Mutating a nanobody against a DUF1127 domain-containing protein

The nanobody covered a mostly helical surface, a mix of hydrophobic and charged side chains, on a DUF1127 domain-containing protein from Pseudomonadota. All structures and binding effects described here were computed, with none measured at the bench.

Target sequence: MATEHSTKPMPLRLHIAQFQWANAMMRAANRALARGDEAALARIGFSAEHVDELRQSGGFPERVFRANYRTIAYLRRHGGRHAH

Starting nanobody: EVQLVESGGGLVQPGGSLRLSCAASGVTFDFSTMGWFRQAPGKGREFVATHSKFLSLGRTNYADSVKGRFTISRDNAGNSVYLQMNSLRAEDTAVYYCLFGVGPPPRLSSRYNYWGQGTQVTVSS

Numbering runs sequentially along each chain, without an antibody scheme. In the starting model, CDR1 residue D30 formed a salt bridge with target R63, while F31 lay against target M25, M26 and F60. From CDR2, F54 sat among target F46, H50, E53, L54 and F60, with L55 and L57 alongside, and R59 paired with target E49. CDR3 reached target M10, H15, Q18, F19, W21 and H50.

A script chose the mutations, all in the nanobody. Each mutant was built on and compared with the incumbent, the best design up to that point.

1. R107Y left predicted binding about the same. This CDR3 arginine had only grazed target G45, whereas the tyrosine rested against target M25 and F46 in a shifted pose. An aromatic ring suits such hydrophobic neighbours, but the new contacts brought no clear benefit, and the starting design remained the incumbent.

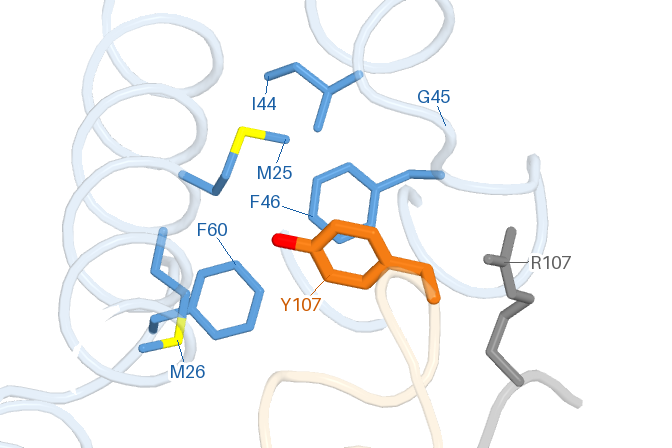
R107Y near target M25, G45 and F46, with the old binder laid onto the new pose, the old side chain gray, the new one orange and target residues blue. The close-ups each come from a single predicted structure, whose polar contacts are dashed; a bond that most other predictions lack is treated as absent in the text.

2. G26T/L57R/Y114F also made little difference to predicted binding. In CDR2, R57 made a salt bridge with target E53 but gave up the leucine's contacts with E49 and H50, and binder S56 lost its hydrogen bonds to E53. In CDR3, F114 traded the tyrosine's hydrogen bond to target H15 for contact with M10 and Q18. T26 in CDR1 only brushed the surface. Gains and losses may have cancelled, and nothing was kept.

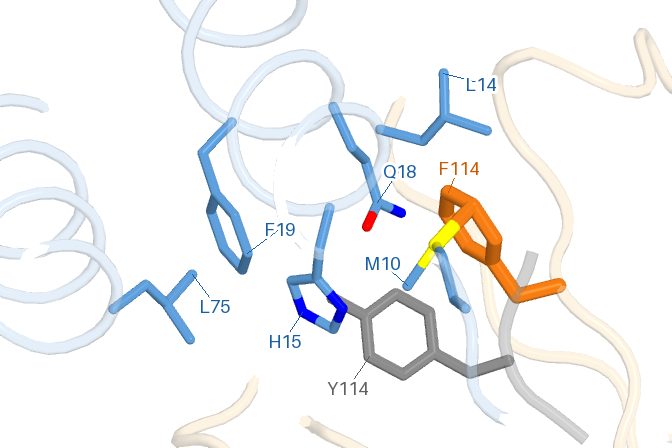
Y114F with target M10, H15, Q18 and F19.

3. T28I/F54N/L108F weakened predicted binding. The mutant could not be placed reliably, so its contacts were unknown. T28 had been marginal and L108 had no consistent partner, which made the replacement of the well-surrounded F54 ring by a small polar amide the likeliest cause, though it was not tested alone.

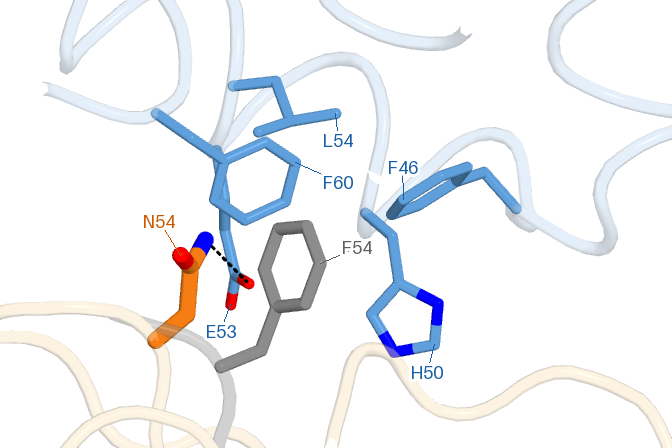
F54N with target F46, H50, E53, L54 and F60.

4. P104A/R111E/Y114F gave much stronger predicted binding and became the incumbent. Within CDR3, A104 lost the proline's contact with target W21, and E111 lay only lightly against target M10 and L14. F114 could no longer hydrogen-bond to target H15 but settled against H15 and F19. As the pose moved, binder N113 gained a backbone hydrogen bond to H15 and contact with F19, and binder W115 reached target T7. The loop may have found a better seat, but no single mutation could be credited, and Y114F had already appeared in mutant 2 without a net gain.

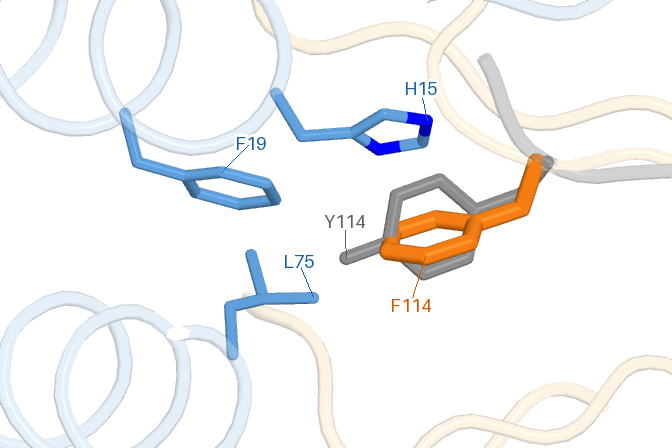
Y114F with target H15, F19 and L75, the old binder laid onto the new pose.

5. With S56T, predicted binding was weaker. The threonine kept the serine's hydrogen bonds to target E53 and added nonpolar contact with it, so the local contacts did not explain the result. The pose shifted, however, and binder W115 parted from target T7.

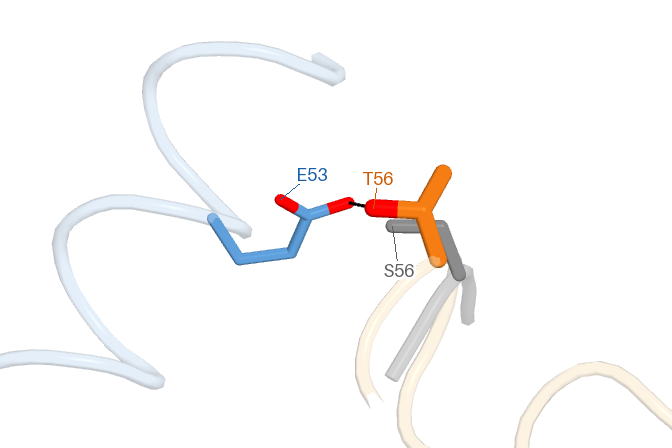
S56T beside target E53.

6. F31L/Y112A/N113G made predicted binding much weaker. L31 still met target M26 and F60 but fell short of W21, which the phenylalanine had reached in the incumbent. G113 lost the backbone hydrogen bond to target H15 and the contact with F19, and binder V102 left target Q18. Position 112 was peripheral before and after. Smaller side chains in CDR1 and CDR3 together probably loosened the fit.

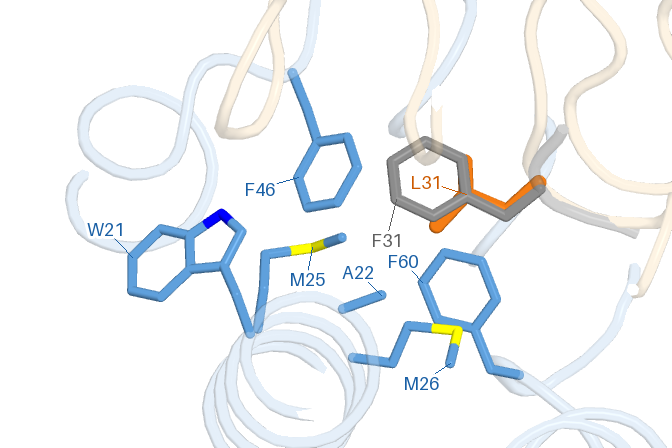
F31L with target W21, M25, M26 and F60.

7. Predicted binding weakened with P105V/E111R/F114Y, which reversed two of the mutations adopted in mutant 4. Y114 recovered its hydrogen bond to target H15, but V105 lost the proline's backbone hydrogen bond to target H50, and R111 found no stable partner. The contacts gained earlier by binder N113 and W115 also vanished. Restoring one hydrogen bond apparently did not pay for rearranging the loop.

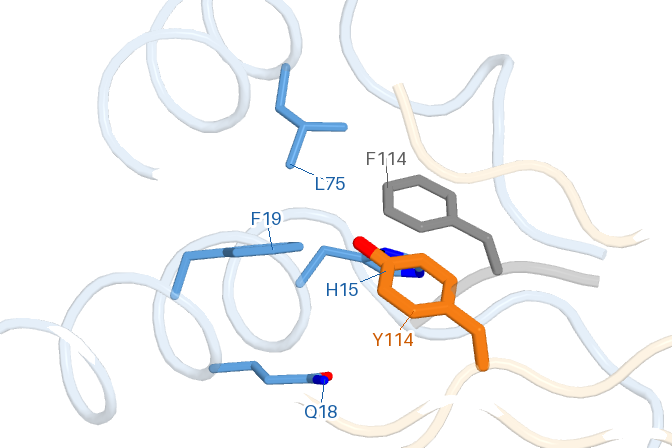
F114Y with target H15, Q18, F19 and L75.

8. D30Q alone left predicted binding far weaker, with no dependable pose. The aspartate had paired with target R63 while resting on V64. Glutamine is longer and neutral and cannot form that salt bridge, suggesting that a short acidic side chain helped fix CDR1 in place.

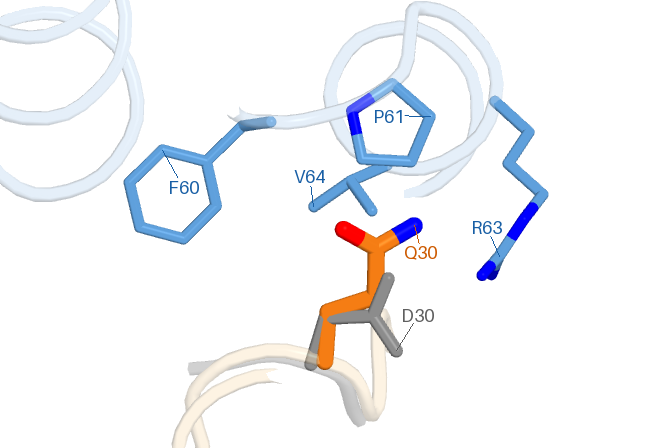
D30Q with target F60, P61, R63 and V64, the mutant laid onto the earlier design's pose.

9. L55R/E111T/N113Y produced much weaker predicted binding. L55 had lain against target E53, L54 and F60, and the arginine exchanged that for a salt bridge to E53 and a hydrogen bond to target Q56. T111 had no lasting contact, and Y113 lost the asparagine's hold on target H15 and F19. In the altered pose, binder D30 left target V64 and binder F114 left F19. Exposed polar contacts seemed a poor replacement for buried hydrophobic surface, although the CDR3 mutations could equally have been responsible.

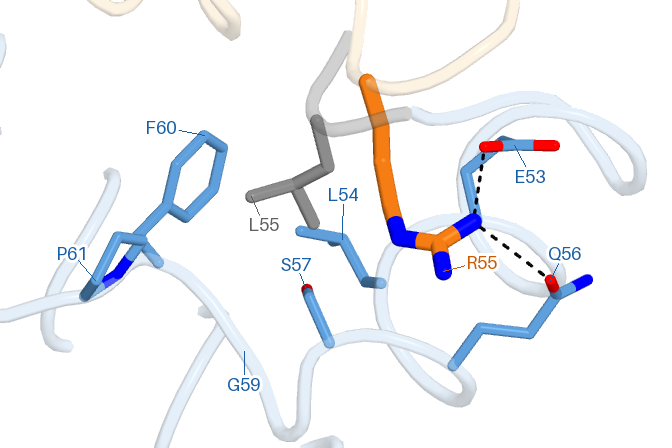
L55R with target E53, L54, Q56 and F60.

10. For L55E/S109A/Y112D, predicted binding was far weaker and the placement uncertain. A glutamate at 55 would put negative charge beside target E53 and the hydrophobic L54 and F60, a plausible mismatch. S109 had contacted target Q18 and Y112 had skimmed M10, so those mutations may have contributed too.

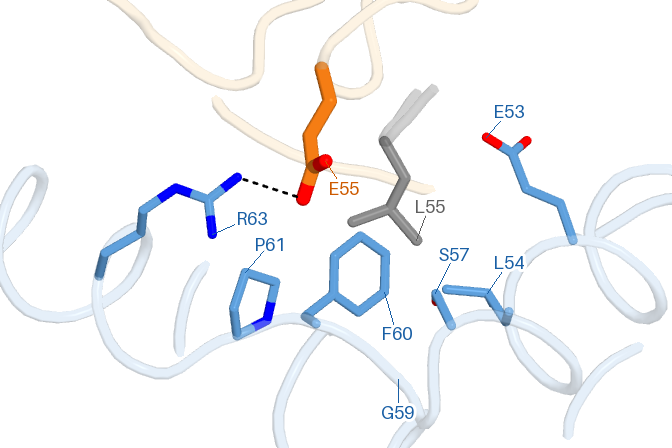
L55E with target E53, L54, F60 and R63.

11. V27L/T28A/S56E strengthened predicted binding and took over as the incumbent. In CDR1, L27 left the valine's partner, target F19, for light contact with A67 and T71, while A28 kept target V64 but lost N68. E56 retained only the backbone hydrogen bond to target E53, so the serine's hydroxyl was dispensable in this combination. The mutated residues themselves offered no obvious explanation. The benefit may have come from the adjusted pose, in which binder N113 lay against target H15 and binder F114 reached T71.

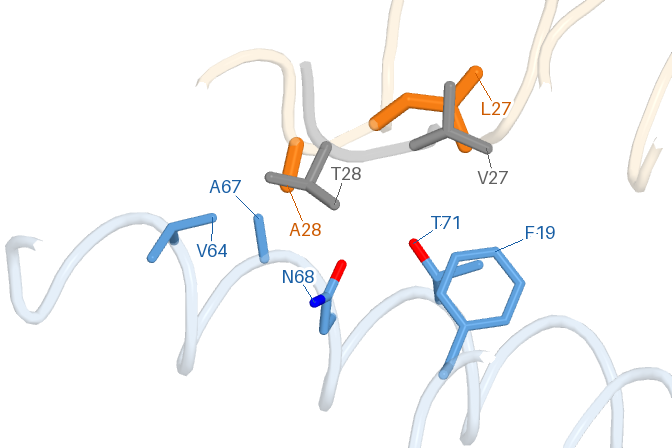
T28A and V27L with target F19, V64, A67, N68 and T71.

12. F54S/L55Y/L57S sharply weakened predicted binding, and no trustworthy pose emerged. These CDR2 residues had together covered target F46, E49, H50, E53, L54 and F60. Serines at 54 and 57 would remove much of that nonpolar cover, which a bulkier ring at 55 presumably could not replace.

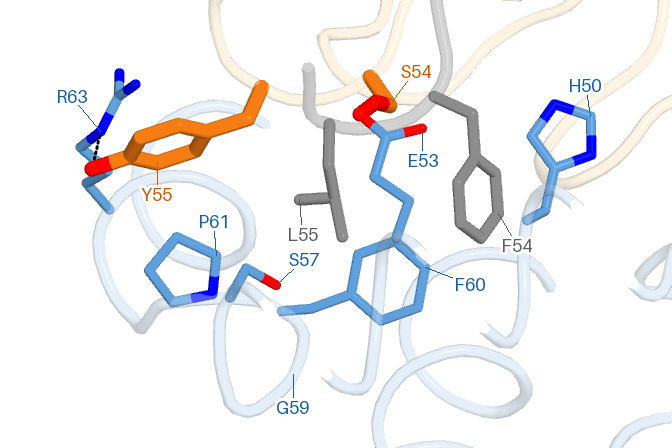
F54S and L55Y with target H50, E53, G59 and F60.

13. Predicted binding was much weaker with F54Y, which also lacked a reliable pose. The only difference was a hydroxyl on the ring enclosed by target F46, H50, E53, L54 and F60. The site probably had either no room or no hydrogen-bond partner for it. A snug nonpolar pocket would also fit the losses in the mutants carrying asparagine or serine here.

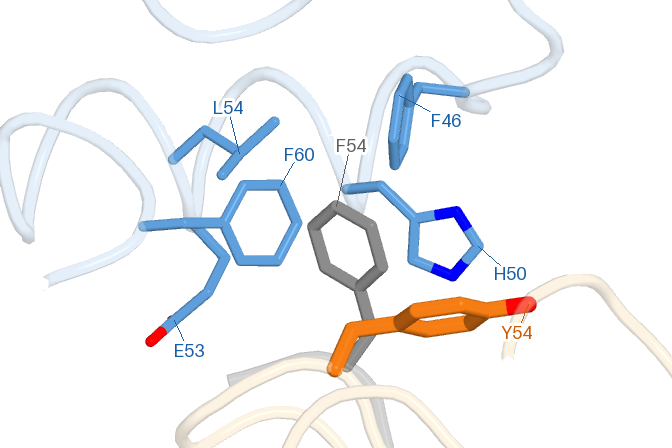
F54Y with target F46, H50, E53, L54 and F60.

14. A28S gave stronger predicted binding and became the incumbent. The alanine had rested on target V64, whereas the serine made only glancing contact with V64, A67 and N68, so the local change did not account for the gain. With the shift in pose, framework residue R45 formed a backbone-to-backbone hydrogen bond with target E4, binder S109 also bonded to E4, and binder L55 reached target G59. These may have outweighed the loss of contact between binder F31 and target M25, and between binder F114 and target H15.

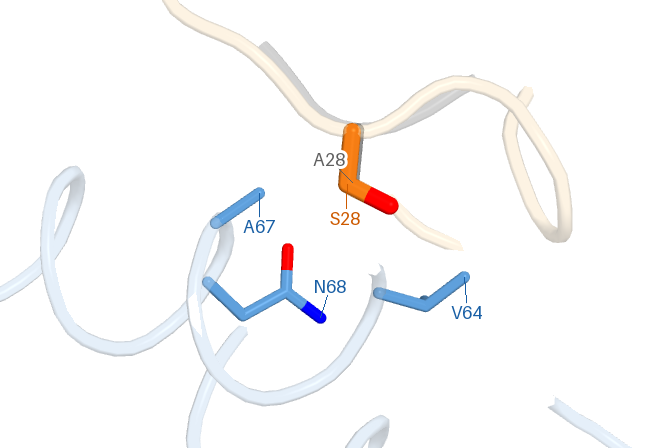
A28S with target V64, A67 and N68.

15. S28A/F100L/N113Y led to far weaker predicted binding. Besides undoing the previous gain at 28, it stripped contacts from CDR3: L100 no longer reached target F19, and Y113 swapped the asparagine's hydrogen bonds to target H15 and Q18, and its contact with F19, for contact with H5. The bond between binder R45 and target E4 also went. Binder P105 and P106 newly met target F46, which evidently did not compensate.

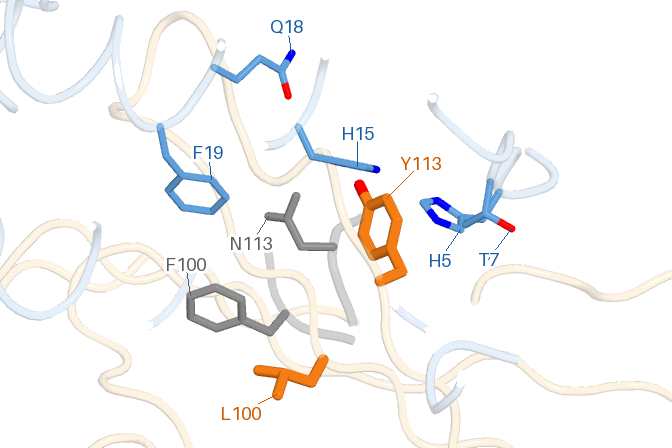
N113Y and F100L with target H5, H15, Q18 and F19.

16. With S28F/L108F/F114W, predicted binding was again much weaker. F28 spread across target F19, V64, A67 and N68, but W114 only grazed target L75, where the phenylalanine had sat against both T71 and L75. F108 had no regular partner, and the backbone hydrogen bonds from binder R45 and S109 to target E4 disappeared. The larger rings may have pushed the nanobody out of position despite the extra contact at 28.

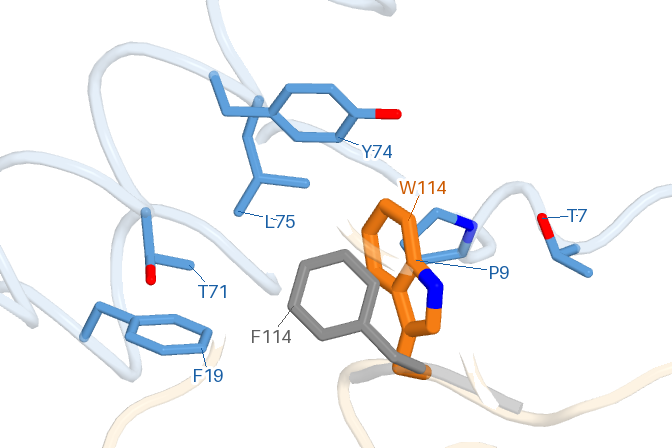
F114W with target F19, T71, Y74 and L75.

17. S28G/F54Y/Y112W resulted in far weaker predicted binding and no credible pose. S28 and Y112 had been at the fringe, near target V64 and H15 respectively. F54Y had caused a large loss alone and could suffice as the explanation, so little could be learned about the other two mutations.

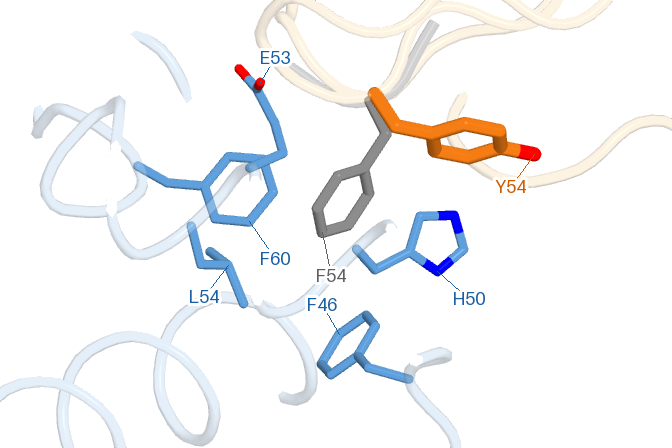
F54Y with target F46, H50, E53, L54 and F60, the mutant laid onto the earlier design's pose.

18. L27I/F100V/F114L greatly weakened predicted binding, leaving the pose unresolved. L27 had contacted target T71, F100 had met target F19, and F114 had covered T71 and L75. Replacing both CDR3 rings with smaller aliphatic groups probably underfilled this patch, though the changed branching at 27 could also have mattered.

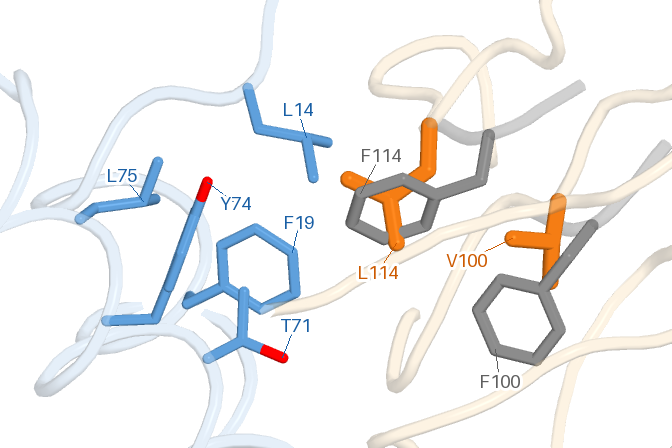
F114L and F100V with target F19, T71, Y74 and L75.

The best design overall was mutant 14, which differed from the start by V27L/T28S/S56E/P104A/R111E/Y114F. Its predicted binding was much stronger than the starting nanobody's, and its interface was modelled with confidence.

Final nanobody: EVQLVESGGGLVQPGGSLRLSCAASGLSFDFSTMGWFRQAPGKGREFVATHSKFLELGRTNYADSVKGRFTISRDNAGNSVYLQMNSLRAEDTAVYYCLFGVGAPPRLSSEYNFWGQGTQVTVSS

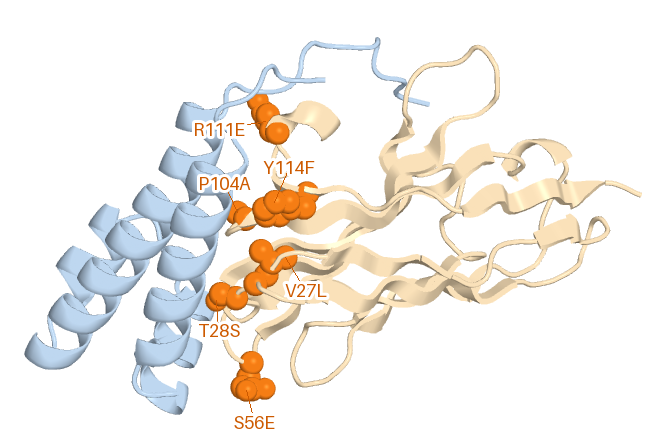
The whole final complex, with the target pale blue, the binder pale orange and the side chains that differ from the start as orange spheres.

The clearest preferences in the predictions were for phenylalanine at binder 54, in the pocket around target F46, H50, L54 and F60, and for aspartate at binder 30, opposite target R63. Single mutations supported both. Around these anchors, the favored designs kept hydrophobic F31, L55 and L57, with R59 facing target E49. Serine was preferred over alanine at 28.

In CDR3, the predictions favored F100 and V102 against target F19, F114 against target T71 and L75, and a compact polar N113 bonding to target H15 and Q18. A104 and E111 accompanied the largest gain. These preferences were less certain, since they came from combined mutations or from contacts alone.

The predictions argued against a hydroxyl or a small polar residue at 54, removing the charge at 30, and threonine at 56. More tentatively, they disfavored charge at 55, glycine or tyrosine at 113, and aliphatic replacements for the rings at 31, 100 and 114. Extra bulk or a new salt bridge was not enough by itself: the favored designs kept the CDR1 and CDR2 anchors intact while CDR3 stayed seated around target F19.